# Editing a minibinder against a Bacillales spore coat protein

The target is a spore coat protein from Bacillales.

Target sequence: MMEPISTKELDYVTDSMSNEDLIIKQCAVLAASTQQNATHSLCMDIINVHNHHYNTLMQTLHQHVPMAPTQNYN

Starting binder: SLEEGIRAILKLIREHNISYLEVFIKLFGVSPDSELGRRIKKAAEEGDADEFVKALATLEPYPEELKLLEKFAEIAENDPEEFVKVMRFMYENQ

Predicted starting complex, target first:
Amino acid sequence: MMEPISTKELDYVTDSMSNEDLIIKQCAVLAASTQQNATHSLCMDIINVHNHHYNTLMQTLHQHVPMAPTQNYN
Amino acid sequence: SLEEGIRAILKLIREHNISYLEVFIKLFGVSPDSELGRRIKKAAEEGDADEFVKALATLEPYPEELKLLEKFAEIAENDPEEFVKVMRFMYENQ
Repeated sequence: MMEPISTKELDYVTDSMSNEDLIIKQCAVLAASTQQNATHSLCMDIINVHNHHYNTLMQTLHQHVPMAPTQNYN
Repeated sequence: SLEEGIRAILKLIREHNISYLEVFIKLFGVSPDSELGRRIKKAAEEGDADEFVKALATLEPYPEELKLLEKFAEIAENDPEEFVKVMRFMYENQ
């Protein structure tokens, strides 16, 4: 059973996912604009690695979201 | 070798823009504010290539990140202008 995710942990995961998404998009732009095969290959490898990171973060989020800290109803 | 390429990476970053370092280490899951990140930055700022290599050697990336580091190392040795162009692009678009 996974521990409940705190607000700080949720912010960390979502900020990390945003950073991974930025890296992926930057590399997609470079891959589309470069005429050098080595650079294109490098960009595709970066995208693959960071898409894996993004998916891992998303799985972490999905595993903990139902167990998020309950709100105080006072 | 990987070590020779890492030494080339340090040389290029120092010659062109030391600020590329933070962009570079983030690609391998290293936070610039972590203990490892600070160790790497200190070595690079001091030009201590042996410590730079040693600090990066303690990195325990996912296997695909290691392959990525190897590819960057190869480019830094064999096509330094292209290495710099990629770093500049990523730095300017962060």

All structures and outcomes here are computed predictions, and none has been tested by experiment.

## Asparagine in place of both Glu82 and Met90

Problem: On binder helix 6, Glu82 hydrogen-bonds to the target's Gln36 and Thr39, while Met90 grazes its Gln26 and Cys27. How do two asparagines compare?

Solution: The candidate ranks far worse than the start, with no reliable bound arrangement. Shorter side chains may fail to reach these partners, though neither edit can be blamed alone.

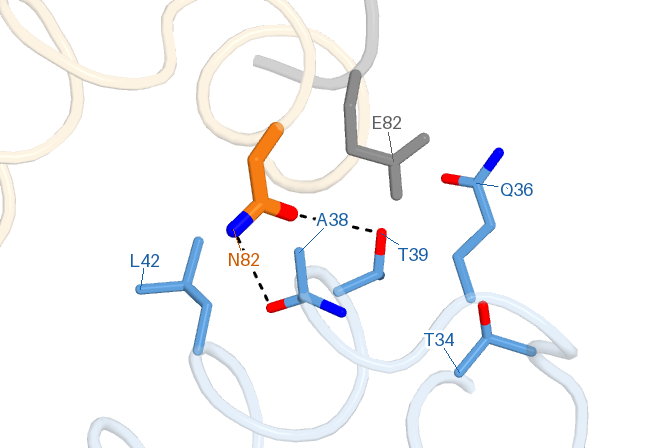
Asparagine in place of Glu82 near target Gln36 and Thr39, with the old side chain gray, the new one orange and target residues blue. Throughout, dashed lines are the polar contacts of just the one model drawn; the text follows the consensus of the predictions, so the two can differ.

## Methionine in place of Leu27, valine in place of Phe89

Problem: Binder Leu27 rests against target Ile23 and makes a backbone hydrogen bond with target His50. Binder Phe89 covers target Gln26, Val29 and Leu30. What do different nonpolar shapes do here?

Solution: They are predicted to weaken binding sharply, so the start remains the current lead. The binder's placement becomes uncertain. Valine may cover too little surface, or flexible methionine may fit less snugly.

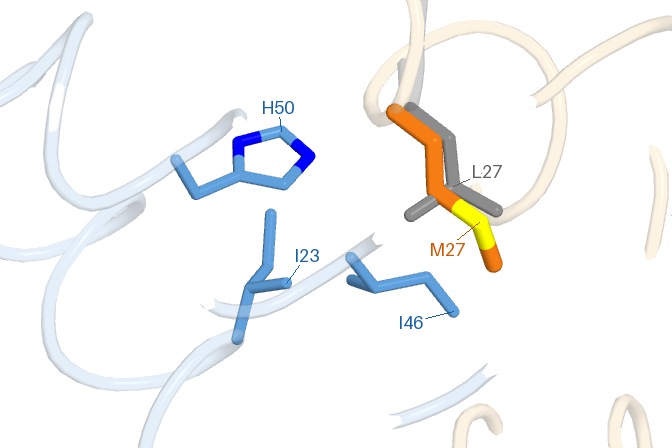
Methionine in place of Leu27, beside target Ile23, Ile46 and His50.

## Isoleucine in place of Val86

Problem: Val86, on binder helix 6, leans on target Leu30. What difference does an extra carbon make?

Solution: This candidate ranks far higher and becomes the current lead. Ile86 keeps Leu30 and also reaches target Thr39, probably filling a gap while preserving valine's branched shape. Binder Met90 settles against target Gln26 and Cys27, and binder Lys67 gains a salt bridge to target Asp45. Binder Glu82 loses its packing against Thr39 but keeps the hydrogen bond.

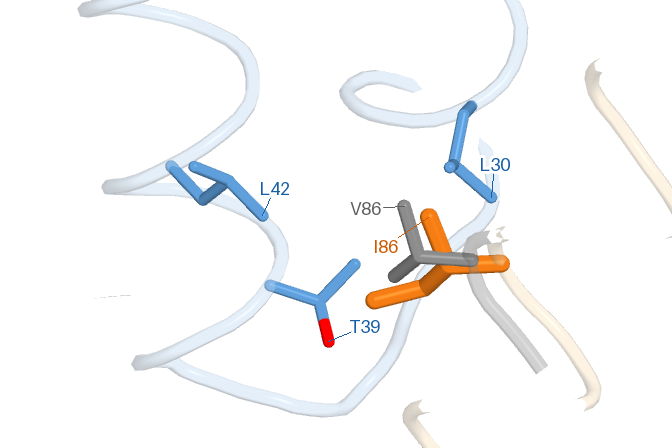
Isoleucine in place of Val86, with target Leu30, Thr39 and Leu42.

## Valine in place of Leu68

Problem: Leu68, on binder helix 5, lies against target Asp45, Ile46 and Val49. How does a shorter side chain fare?

Solution: The ranking is essentially unchanged, and the current lead stays. Val68 retains Asp45 and Ile46, while binder Glu65 picks up Val49, perhaps compensating. The binder's Lys67 salt bridge disappears at little apparent cost.

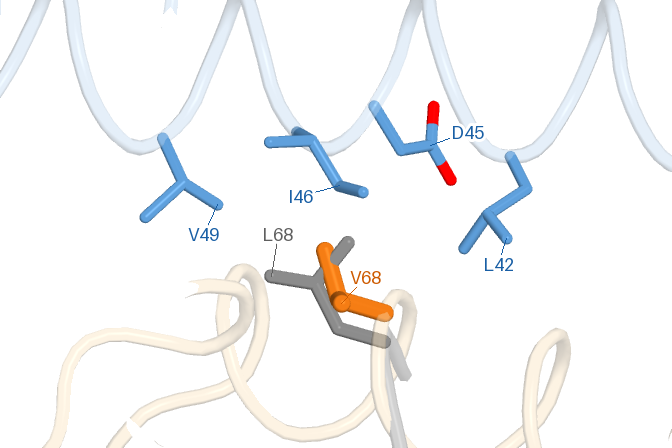
Valine in place of Leu68, facing target Asp45, Ile46 and Val49.

## Asparagine in place of Ser31

Problem: Ser31 sits in a binder loop without lasting target contact. Does a larger polar residue matter?

Solution: The edit is predicted to impair binding and is dropped. Asn31 has no steady partner either, yet the binder loses its Lys67 salt bridge and Met90 packing. Local contacts do not explain why.

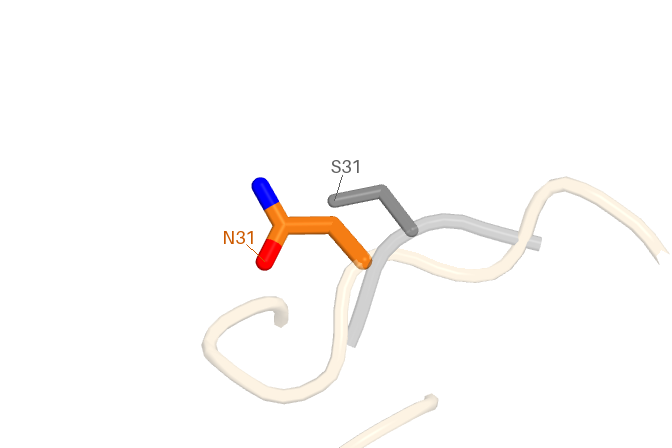
Asparagine in place of Ser31, with no target residue close enough to draw.

## Lysine in place of Glu4

Problem: Glu4, on binder helix 1, has no regular partner on the target. What follows from reversing its charge?

Solution: The candidate ranks about level with the current lead, which is retained. Lys4 also stays out of the interface, probably explaining the indifference, although binder Glu64 now meets target Val49.

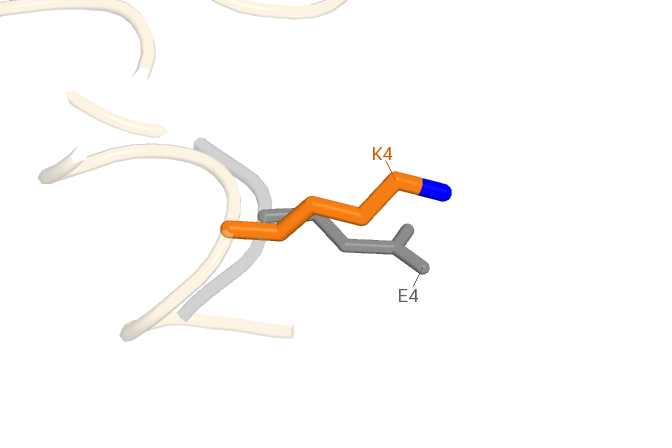
Lysine in place of Glu4, with no target residue nearby.

## Histidine in place of Lys71, threonine in place of Asp79

Problem: Binder Lys71 forms a salt bridge with target Asp45, hydrogen-bonds to target Ser41 and lies along target Leu42. Asp79, in a binder loop, brushes target Gln36. How does this pair of edits rank?

Solution: It ranks lower than the current lead. His71 touches Ser41 and Leu42 and hydrogen-bonds to Asp45, while Thr79 makes no lasting contact. Trading a charge pair for mostly neutral histidine may be the cost, but the edits are not separated.

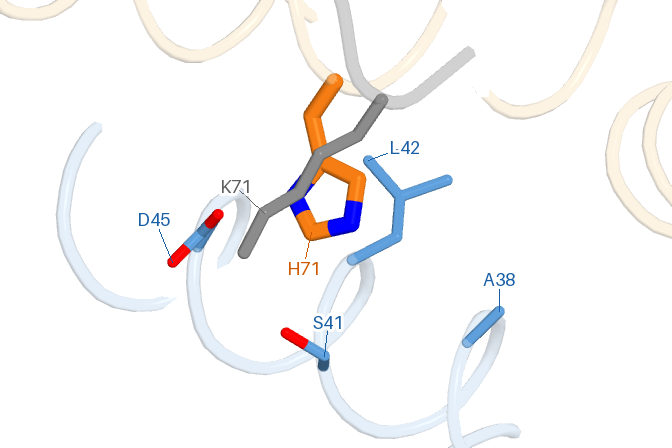
Histidine in place of Lys71, near target Ser41, Leu42 and Asp45.

## Tryptophan in place of Leu27, leucine in place of Met90

Problem: Binder Leu27 nestles against target Ile23 and Ile46, with a backbone hydrogen bond to target His50. Binder Met90 meets target Gln26 and Cys27. What do added bulk and branching bring?

Solution: Together they are predicted to destabilize the complex severely, and no dependable placement emerges. Tryptophan may crowd a leucine-sized space, or Leu90 may lack methionine's reach.

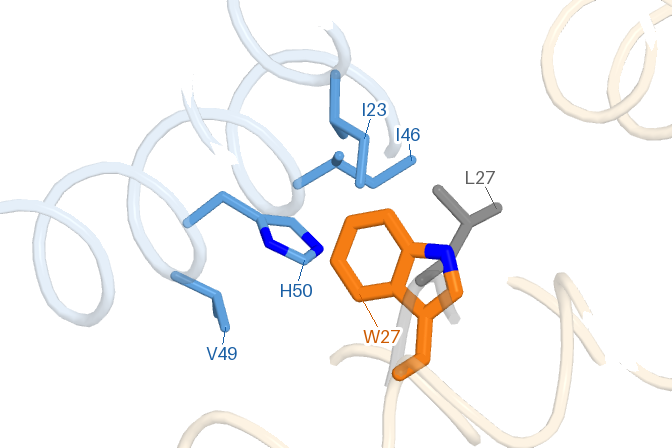
Tryptophan in place of Leu27, beside target Ile23, Ile46 and His50.

## Leucine in place of both Phe72 and Phe89

Problem: Binder Phe72 presses against target Leu42 and Ile46, and binder Phe89 spans target Gln26, Val29 and Leu30. What happens without the rings?

Solution: The candidate ranks worse. Leu72 keeps only Leu42, and Leu89 merely skims Leu30. Binder Leu27 loses target Ile23, though binder Lys26 gains a backbone hydrogen bond with target His50. Reduced nonpolar coverage is a plausible cause, with each edit's share unknown.

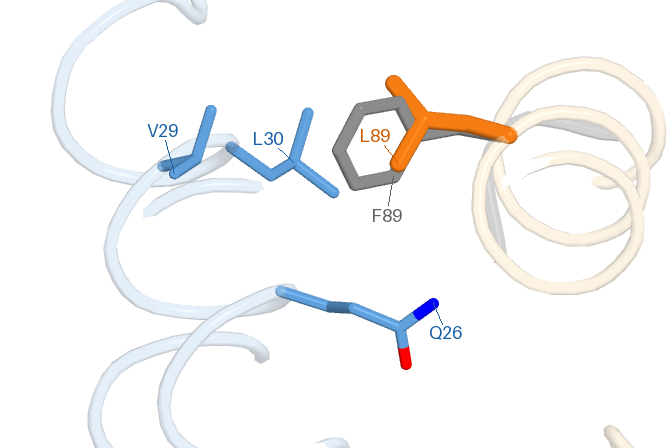
Leucine in place of Phe89, with target Gln26, Val29 and Leu30.

## Phenylalanine in place of Leu68, tyrosine in place of Phe72

Problem: Binder Leu68 contacts target Asp45, Ile46 and Val49, and its neighbour Phe72 contacts target Leu42 and Ile46. How does this patch respond to larger residues?

Solution: The edits are predicted to weaken binding. Phe68 keeps leucine's partners, but Tyr72 loses Ile46, and the binder's Lys67 salt bridge breaks. The added ring may crowd the helix, or tyrosine's hydroxyl may suit this oily surface poorly.

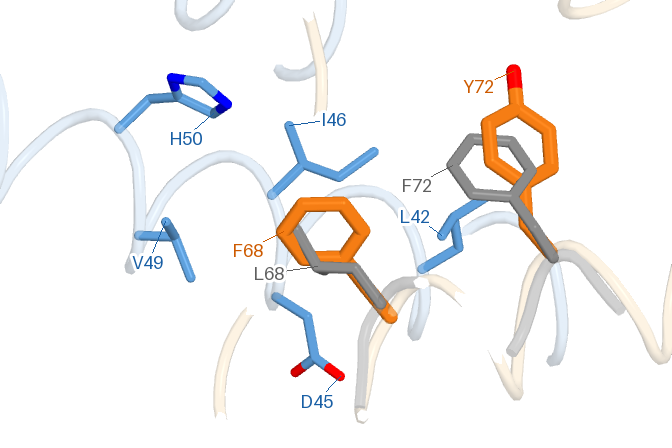
Phenylalanine in place of Leu68 and tyrosine in place of Phe72, facing target Leu42, Asp45, Ile46 and Val49.

## Valine in place of Ile75, threonine in place of Glu82

Problem: Binder Ile75 touches target Ala38 and Leu42. Binder Glu82 lies against target Gln36 and hydrogen-bonds to target Thr39. Where does trimming both leave the candidate?

Solution: It ranks lower. Val75 loses Ala38, and Thr82 touches Ala38 and Thr39 without the hydrogen bond. Binder Glu64 and Glu65 gain contacts while packing around target Gln26 loosens, suggesting that the shorter pair shifts how the binder sits.

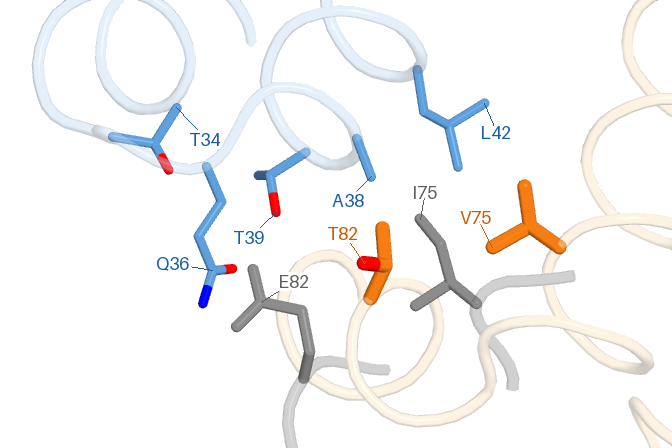
Threonine in place of Glu82 and valine in place of Ile75, near target Gln36, Ala38, Thr39 and Leu42.

## Glutamate in place of Ser19

Problem: Ser19, on binder helix 2, makes no persistent target contact. What does a negative charge do here?

Solution: Predicted binding is about the same, and the current lead stands. Glu19 finds no partner either, which probably explains the result.

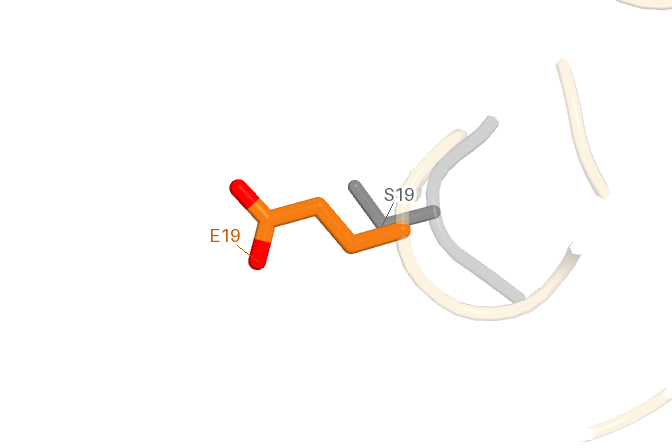
Glutamate in place of Ser19, with no target residue in drawing range.

## Arginine in place of Glu82

Problem: Binder Glu82 meets target Gln36 and hydrogen-bonds to target Thr39. How does a longer, positive side chain compare?

Solution: This single edit is predicted to impair binding greatly, leaving no trustworthy bound structure. The site seems to favor glutamate's reach and ability to accept hydrogen bonds, whereas arginine is a bulkier donor.

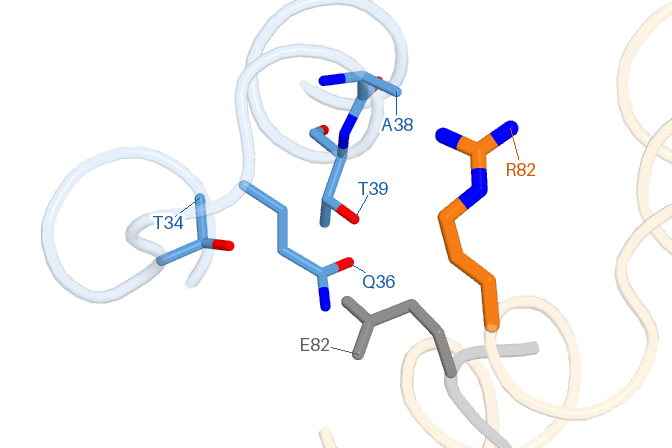
Arginine in place of Glu82, beside target Gln36 and Thr39.

## Isoleucine in place of Phe72

Problem: The ring of binder Phe72 sits against target Leu42 and Ile46. What changes with a branched hydrocarbon?

Solution: The ranking hardly moves, so the current lead keeps phenylalanine. Ile72 holds Leu42 but loses Ile46, and binder Glu64 gains target Val49. Apparently neither the ring nor its Ile46 contact is essential.

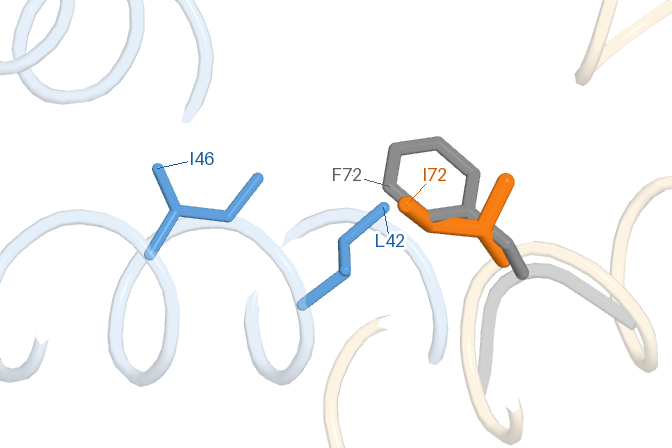
Isoleucine in place of Phe72, with target Leu42 and Ile46.

## Lysine in place of Gln94

Problem: Gln94, at the binder's C-terminus, only grazes target Leu22. Does a positive charge register?

Solution: The candidate ranks about the same and is not adopted. Lys94 meets Leu22 just as lightly, so this end probably contributes little.

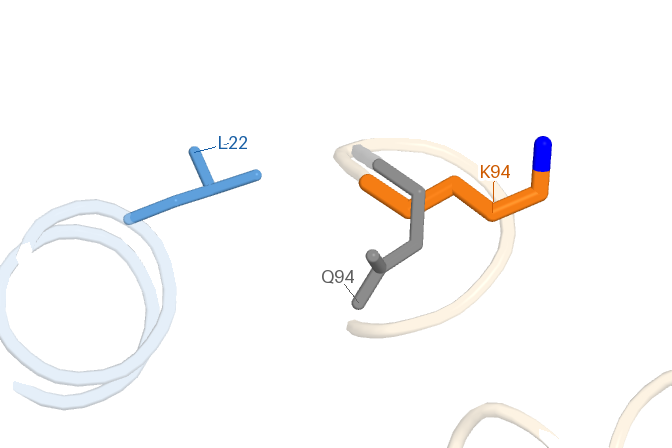
Lysine in place of Gln94, near target Leu22.

## Lysine in place of Glu4, isoleucine in place of Phe28

Problem: Binder Glu4 lies outside the interface, while Phe28, on binder helix 2, brushes target His50. What do these edits do together?

Solution: They are predicted to strengthen binding, and both join the current lead. Neither new residue contacts the target steadily, but binder Lys26 gains a backbone hydrogen bond with His50. Since Lys4 alone changes little, the gain likely comes from Ile28 or the combination, perhaps by letting helix 2 settle closer.

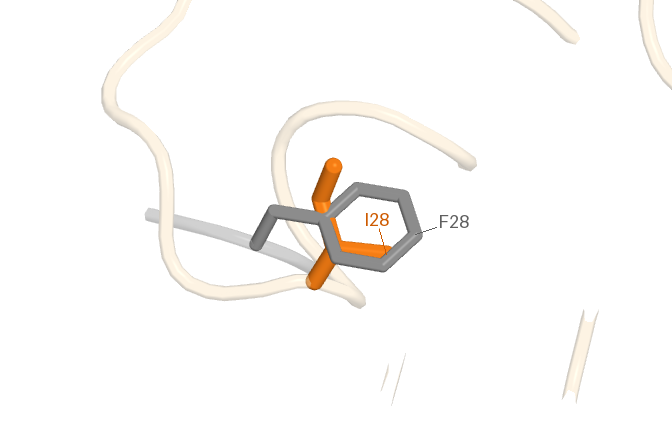
Isoleucine in place of Phe28, with no target residue near enough to show.

## What this target wants from a binder

The best design overall carries isoleucine in place of Val86, lysine in place of Glu4 and isoleucine in place of Phe28. It ranks far better than the start, with a confidently predicted interface.

Final binder: SLEKGIRAILKLIREHNISYLEVFIKLIGVSPDSELGRRIKKAAEEGDADEFVKALATLEPYPEELKLLEKFAEIAENDPEEFVKIMRFMYENQ

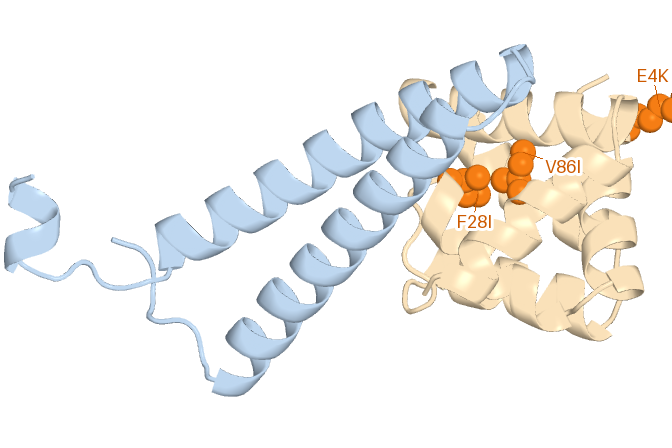
The final complex, with the target pale blue, the binder pale orange and side chains that differ from the start as orange spheres.

The predictions favor a closely fitted nonpolar face. On the binder, that means isoleucine at 86 against target Leu30 and Thr39, phenylalanine at 89 over target Gln26, Val29 and Leu30, and methionine at 90 beside target Cys27. Binder Leu27, Leu68, Phe72 and Ile75 cover the target's Ile23, Leu42, Ile46 and Val49. Valine at 68 or isoleucine at 72 is tolerated.

Around that face, the favored designs keep binder Glu82 hydrogen-bonded to target Thr39 and binder Lys71 paired with target Asp45. The best also has a salt bridge from binder Lys67 to Asp45, and backbone hydrogen bonds from binder Lys26 and Leu27 to target His50.

The predictions argue most directly against arginine at binder position 82 and, less strongly, asparagine at 31. Shrinking Phe89 or Ile75, replacing Leu27, Lys71 or Met90, and enlarging positions 68 and 72 also look unfavorable, though that evidence comes only from paired edits.